Scientist: The site on this WXG100 family type VII secretion target from Eubacteriales is a long helical surface where leucines, isoleucines and aromatic rings lie among charged side chains. A binder has to cover the oily parts while accommodating those charges. We begin with a 93-residue minibinder of three helices.

The target: MGNKFDFETANDLCELLKTASETMESENQKIQNNFIALHETFKDKAYDEFQSDFNAADRTMSKIIADLREIHKALSDYKTRLMDAI

The starting binder: SKSRKEQKKEIKAIIEENMKLAKEQLGKVLKSLAKLIKKLDDDDDDDDDDELTKLKKRLLDIQRRYQKIVDAIDLDEIQRVIDEFFDSLDDDD

Predicted complex (target, then binder):
Amino acid sequence: MGNKFDFETANDLCELLKTASETMESENQKIQNNFIALHETFKDKAYDEFQSDFNAADRTMSKIIADLREIHKALSDYKTRLMDAI
Amino acid sequence: SKSRKEQKKEIKAIIEENMKLAKEQLGKVLKSLAKLIKKLDDDDDDDDDDELTKLKKRLLDIQRRYQKIVDAIDLDEIQRVIDEFFDSLDDDD
């Protein structure tokens, strides 16, 4: 049935987005902690290029984490409407 | 007020945009990180191994963790489920 397939695929995507956003947040936090310690210890011109890319990646990760959580909430609502339509 | 088809289309567009951004930005930082690690290996004529070893270990740990994020976003399973969930948009055309 189309609604059963839509519910199952929506549920799978919802679980995967939750896992992805949680992994991204956890790993990015640990990356930031290492970066702070690194910045206090080492300063080099090659480090400046990495620091620039690091800052851009951190901003991007923060945006993506927020967007994936918002989509997760929207998919959860979609799943609820599918269940109510039974 | 949005139809179910419009909602799925909007969700698909947002997920695809975020996957593209993640791939681009994580690729850039992984490249500059690899360059930095290589420069530290190339520039190390000193026997100041304890400081350099700690620095390399931190950079390698950061590299490994970025790769974990890439793997978490770019899972084959997420791509397959995205394709399956959104196939009805393509089939309706």
């Amino acid at each position: 049935m189309g609604n059963k397939f839509d519910f199952e695929t929506a549920n799978d995507l919802c679980e995967l987005l939750k896992t992805a956003s949680e992994t991204m947040e956890s790993e990015n936090q640990k990356i930031q902690n290492n970066f702070i310690a690194l910045h206090e210890t080492f300063k080099d011109k090659a480090y400046d290029e990495f620091q620039s890319d690091f800052n851009a990646a951190d901003r991007t990760m923060s945006k993506i984490i927020a967007d994936l959580r918002e989509i997760h909430k929207a998919l959860s609502d979609y799943k609820t409407r599918l269940m109510d339509a039974i | 007020s949005k139809s179910r088809k419009e909602q799925k289309k909007e969700i698909k567009a947002i997920i695809e945009e975020n996957m593209k951004l993640a791939k681009e930005q994580l690729g850039k930082v992984l490249k500059s990180l690899a360059k930095l690690i290589k420069k530290l290996d190339d520039d190390d004529d000193d026997d100041d191994d304890d400081e350099l070893t700690k620095l390399k270990k931190r950079l390698l740990d950061i590299q490994r963790r970025y790769q974990k994020i890439v793997d978490a976003i770019d899972l084959d399973e997420i791509q397959r489920v995205i394709d399956e969930f959104f196939d009805s948009l393509d089939d309706d055309d």

How should I read the results?

Colleague: Every structure, and every gain, loss or lack of change, is computed rather than measured. Each variant is compared with the template, the best design so far. Substitutions are always in the binder.

Scientist: What happens with L36V and K68Q?

Colleague: Binding is predicted to stay about the same, so the template stands. In helix 1, V36 keeps leucine's contacts with target A46, Y47 and F50 and adds F42. In helix 2, Q68 only grazes target E27, which lysine lay against. Both positions appear to have some tolerance.

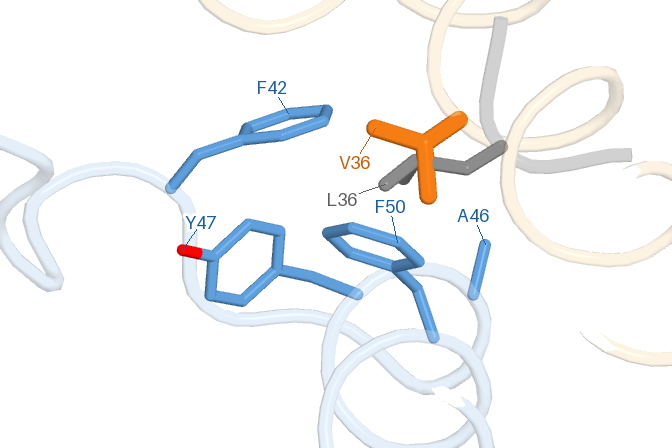
L36V beside target F42, A46, Y47 and F50, with the old side chain gray, the new one orange and target residues blue. Only one of the repeated predictions is pictured each time, with dashes for its possible hydrogen bonds; the text counts only contacts that most of the models share.

Scientist: And Q25P, L26M and E84F?

Colleague: That variant is predicted to diminish binding, and it has no reliable pose. In helix 1, Q25 rests on target T60 and L26 on M61, while E84 in helix 3 skims target F5 and T9. Proline lacks the backbone hydrogen a helix needs, making it a plausible cause.

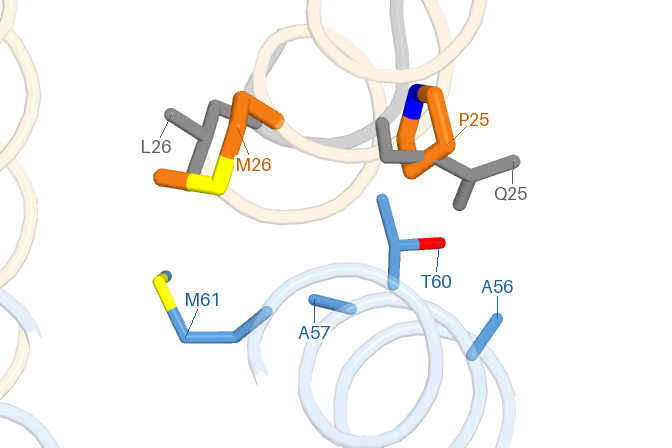
Q25P and L26M near target A56, A57, T60 and M61.

Scientist: What about R65Y, I69K and V81Y?

Colleague: They are predicted to diminish binding sharply, leaving the placement uncertain. In helix 2, R65 forms a salt bridge with target E27, and I69 lies on target M24, E27 and N28. V81 in helix 3 meets target D12, L13 and L16. The lost charge pair, a partly buried lysine or a crowded ring could each be responsible.

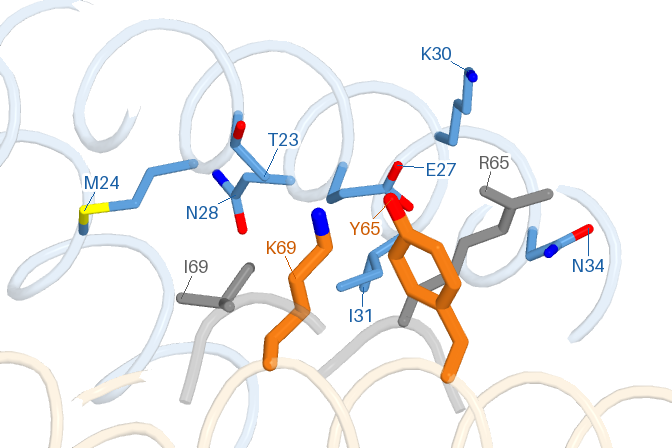
R65Y and I69K, overlaid on the template's pose, near target M24, E27, K30 and I31.

Scientist: Suppose helix 1 takes I15W and V29W.

Colleague: The pair is predicted to diminish binding greatly. I15 nestles against target L13, L17 and I71, and V29 against target F50, D53, F54 and A57. No dependable pose emerges, perhaps because these enclosed spots lack room for tryptophan.

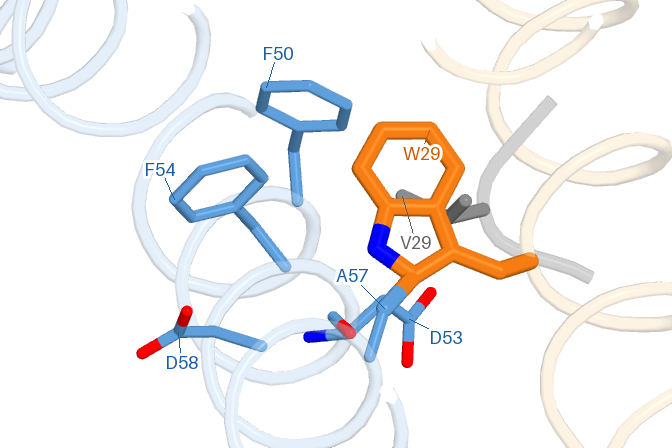
V29W among target F50, D53, F54 and A57.

Scientist: How do N18A and L33M fare?

Colleague: They too are predicted to diminish binding steeply, with no settled pose. In helix 1, N18 touches target I64 and hydrogen-bonds to D67, while L33 leans on target F50. Alanine cannot make that bond, though the more flexible methionine may also matter.

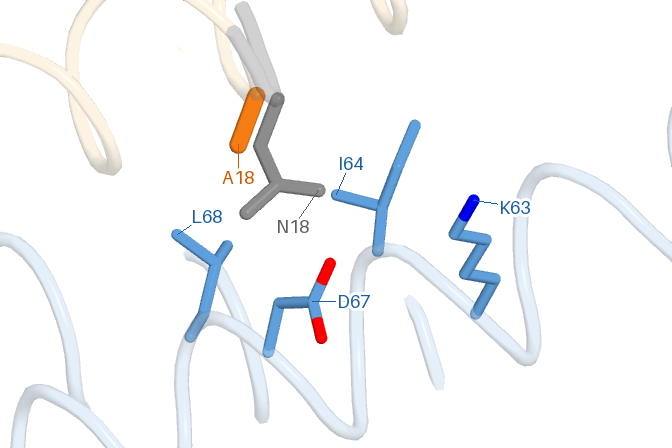
N18A near target K63, I64 and D67.

Scientist: What do A22S, L36R and E77I do?

Colleague: Together they are predicted to diminish binding severely, and the pose becomes unclear. A22 in helix 1 brushes target M61 and I64, and E77 in helix 3 rests on target L16. I suspect R36, which brings a charge to the nonpolar patch around target Y47 and F50 where valine is tolerated.

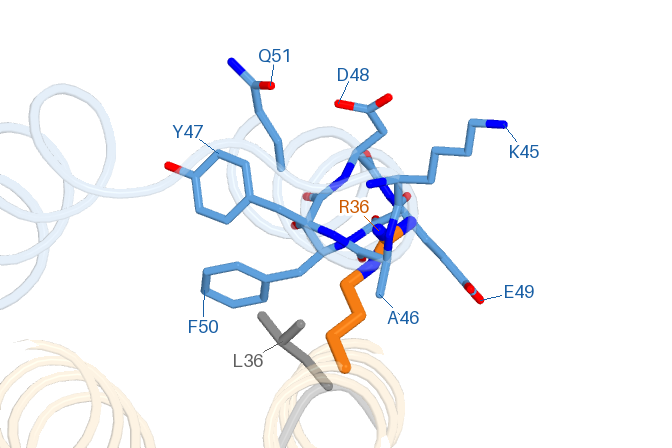
L36R, overlaid on the template's pose, near target A46, Y47 and F50.

Scientist: And L36I with F85D?

Colleague: That combination is predicted to diminish binding heavily, without a trustworthy pose. Isoleucine resembles the leucine and valine that suit position 36. The likelier cause is in helix 3, where a carboxylate replaces a ring seated among target T9, A10, L13, L75 and Y78.

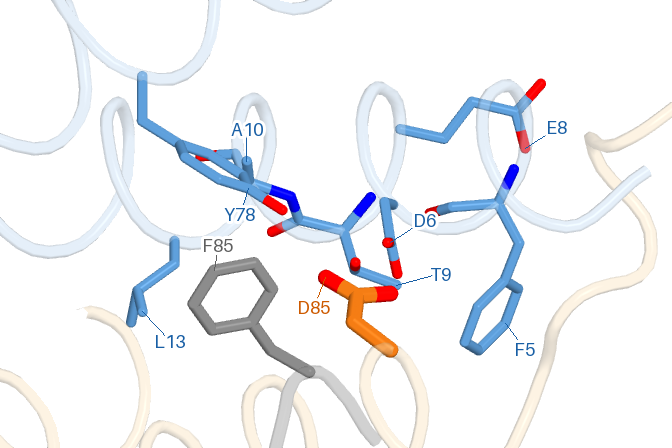
F85D, overlaid on the template's pose, near target T9, A10, L13 and Y78.

Scientist: What comes of K28R, L55V and Y66R?

Colleague: They are predicted to diminish binding by a wide margin, with no clear placement. K28 in helix 1 hardly reaches target D53. In helix 2, L55 covers target L38 and F42, and Y66 covers target I31 and F54. Shortening one and charging the other probably suits this oily stretch poorly.

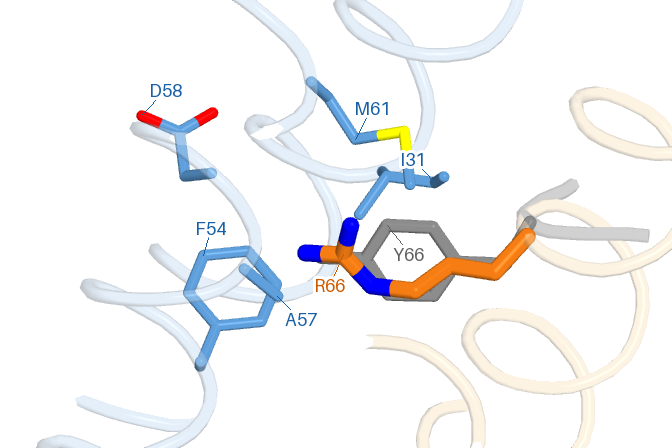
Y66R near target I31, F54 and M61.

Scientist: What about L21V and K28Q?

Colleague: These helix 1 substitutions are predicted to diminish binding. V21 still skims target T60 but loses leucine's faint touch on I64. Yet Q28 gains a hydrogen bond to target D53, and binder I69 reaches target M61, so the contacts don't readily explain the decline.

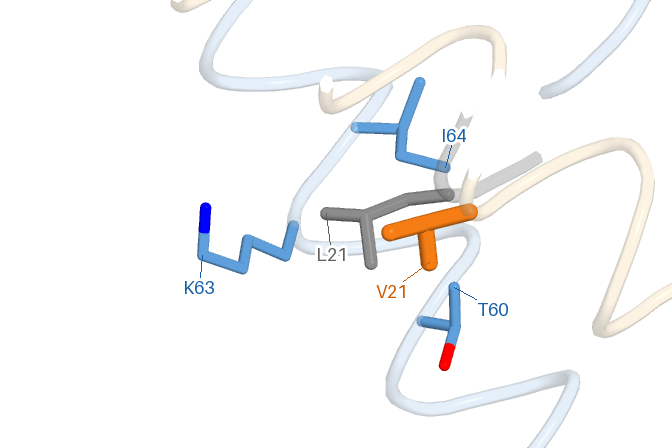
L21V beside target T60, K63 and I64.

Scientist: And I11V with E77W?

Colleague: The pair is predicted to diminish binding, and its pose is uncertain. I11 in helix 1 only brushes target I71 and L75, and valine has less reach. Tryptophan could in principle cover target L16, where E77 rests, but may be too bulky.

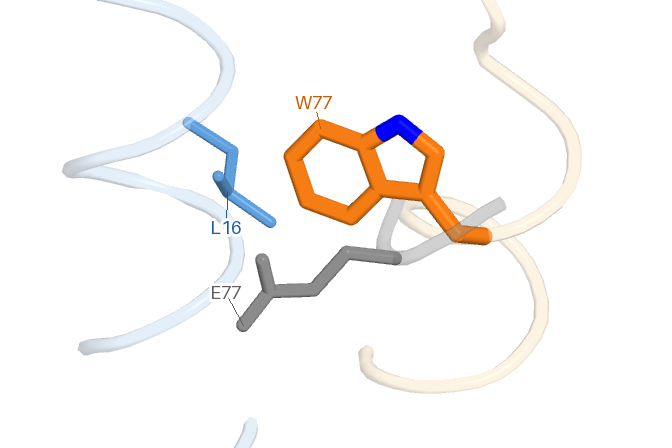
E77W, overlaid on the template's pose, beside target L16.

Scientist: How about Q25M and F85Y?

Colleague: They are predicted to diminish binding drastically, with no reliable pose. Methionine removes the amide beside target T60, and tyrosine adds a hydroxyl to the ring near target L13, L75 and Y78. Burying that hydroxyl without a partner could be costly, though neither change is isolated.

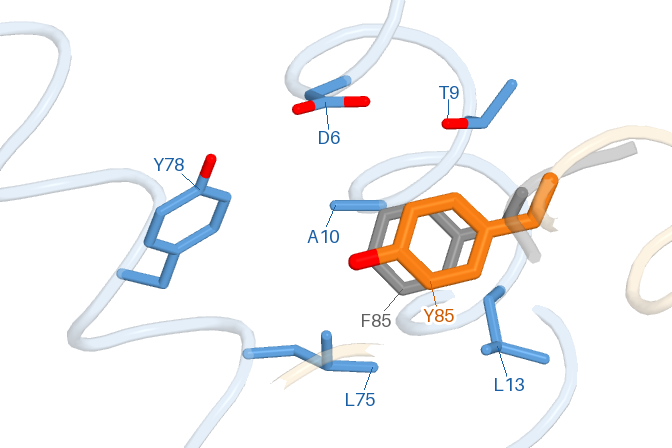
F85Y among target T9, L13, L75 and Y78.

Scientist: What happens with R65I and F85M?

Colleague: This variant is predicted to diminish binding. I65 still touches target E27 and I31 and avoids arginine's like-charge approach to K30, but gives up the E27 salt bridge. Of the ring's target partners, M85 retains only T9. Binder K35 and D61 also lose their bonds to target E49 and N34.

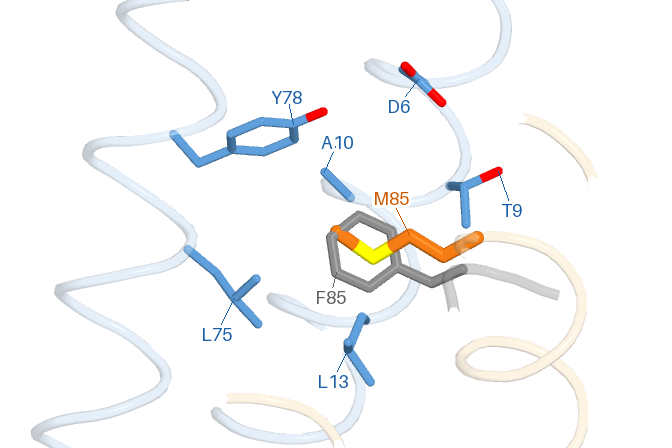
F85M near target T9, L13, L75 and Y78.

Scientist: And I62M with S88D?

Colleague: They are predicted to boost binding greatly, and both enter the template. In helix 2, M62 keeps isoleucine's contacts with target I31 and N34 and extends to F35, F50 and F54, while binder Y66 leaves F54. Binder K2 and R4 also gain contacts with target R81, and Q7 with D77. Position 88 in helix 3 has no lasting target contact either way, so I infer that the long, unbranched methionine helps by reaching the aromatic cluster.

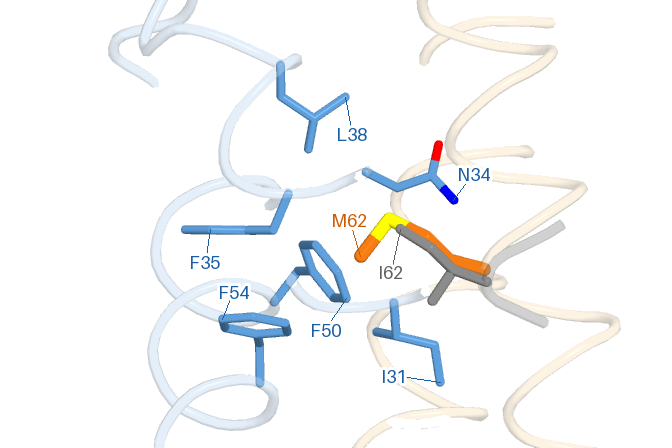
I62M among target I31, N34, F35, F50 and F54.

Scientist: From that template, what about D61N, K68F and E84D?

Colleague: They are predicted to diminish binding. N61 in helix 2 preserves the hydrogen bond to target N34. F68 lies on target T23 and E27 but cannot form the salt bridge that K68 now makes with E27, and the shorter D84 slips away from target F5. The new contacts with target R81 and D77 also vanish, though others appear.

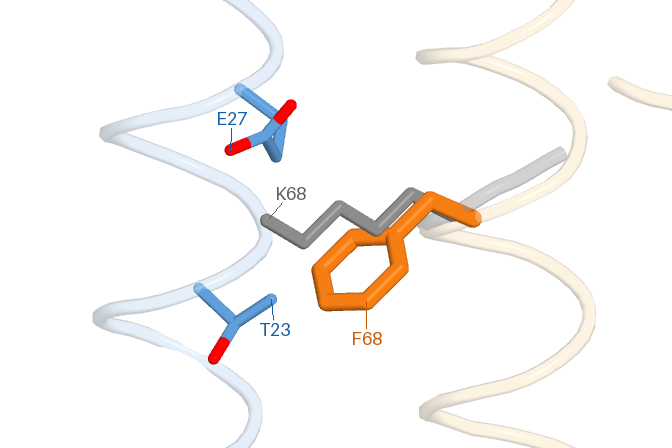
K68F beside target T23 and E27.

Scientist: What do E17D, Q25K and K54R do?

Colleague: That set is predicted to diminish binding, for no obvious local reason. K25 rests on target T60 as glutamine does, and neither position 17 in helix 1 nor 54 in helix 2 holds a steady target contact. Farther away, binder R4 loses target R81, and Q7 loses D77.

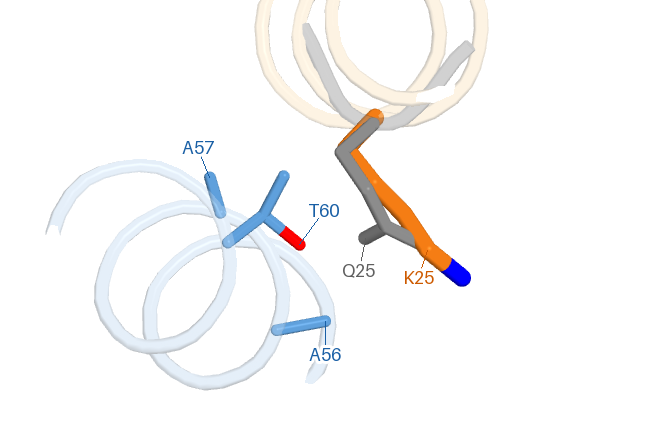
Q25K near target A56, A57 and T60.

Scientist: And A22G, L75K and D92A?

Colleague: They are predicted to boost binding, so all three join the template. G22 grazes target T60 as well as M61 and I64, while loop positions 75 and 92 make no steady target contact before or after. Binder I11 settles onto target I71, and R58 onto N34. Glycine may let the helices sit closer, but the credit cannot be assigned.

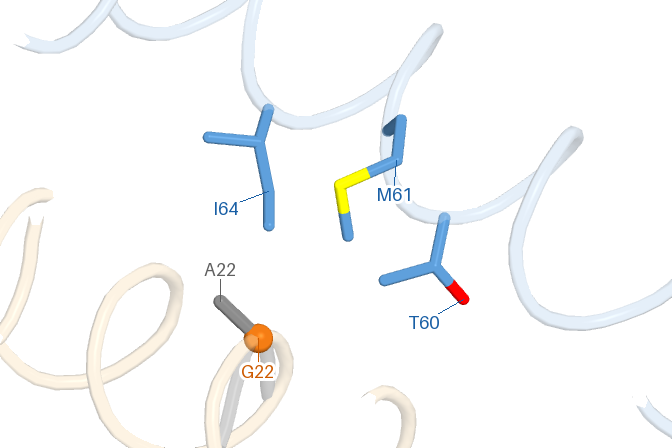
A22G near target T60, M61 and I64.

Scientist: What about M19P, L26M and L55A?

Colleague: They are predicted to diminish binding markedly. P19 loses methionine's light touch on target L17 and may distort helix 1, where binder I15 also leaves L17. M26 adds target A57 to M61, but A55 keeps only target F42, uncovering L38.

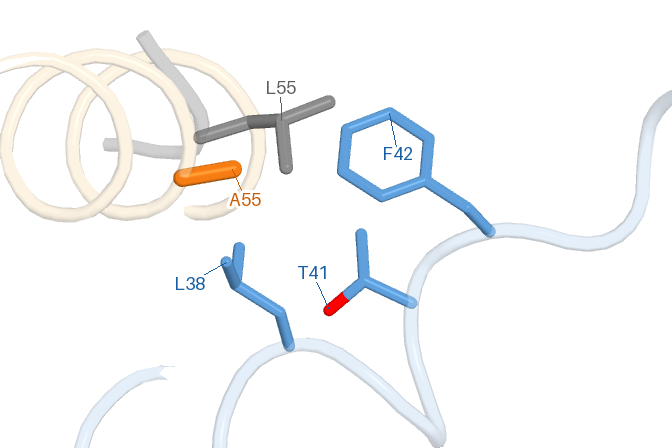
L55A beside target L38, T41 and F42.

Scientist: Which design comes out best overall?

Colleague: The one carrying A22G, I62M, L75K, S88D and D92A. It is predicted to bind far better than the start, with a confidently modelled interface.

Its sequence: SKSRKEQKKEIKAIIEENMKLGKEQLGKVLKSLAKLIKKLDDDDDDDDDDELTKLKKRLLDMQRRYQKIVDAIDKDEIQRVIDEFFDDLDDAD

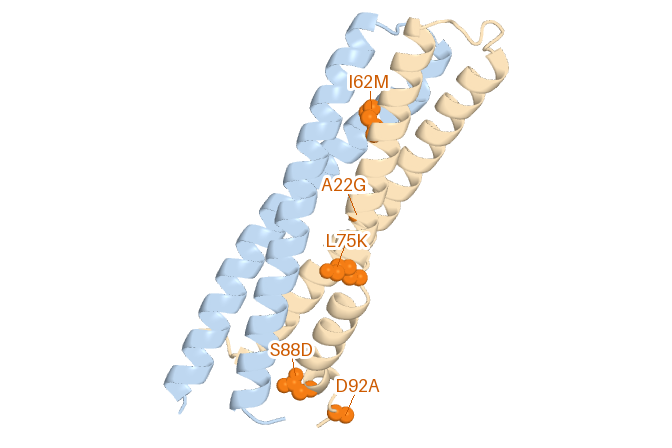
The final complex, target pale blue and binder pale orange, with side chains that differ from the start as orange spheres.

Scientist: So what does this target want from a binder?

Colleague: The predictions favor nonpolar side chains of well-matched size along the interface: methionine at 62 reaching target F35, F50 and F54, phenylalanine at 85 against target L13, L75 and Y78, and leucine at 55 over target L38 and F42. Binder I15, V29, I69 and V81 fill out the packing, with leucine or valine at 36 and little or no side chain at 22. Along the edges, they favor keeping binder N18 paired with target D67, and R65 and K68 with target E27.

They disfavor proline within helix 1, large rings at snug positions, and charges on oily patches. Because the substitutions come in groups, each single-position preference remains an inference.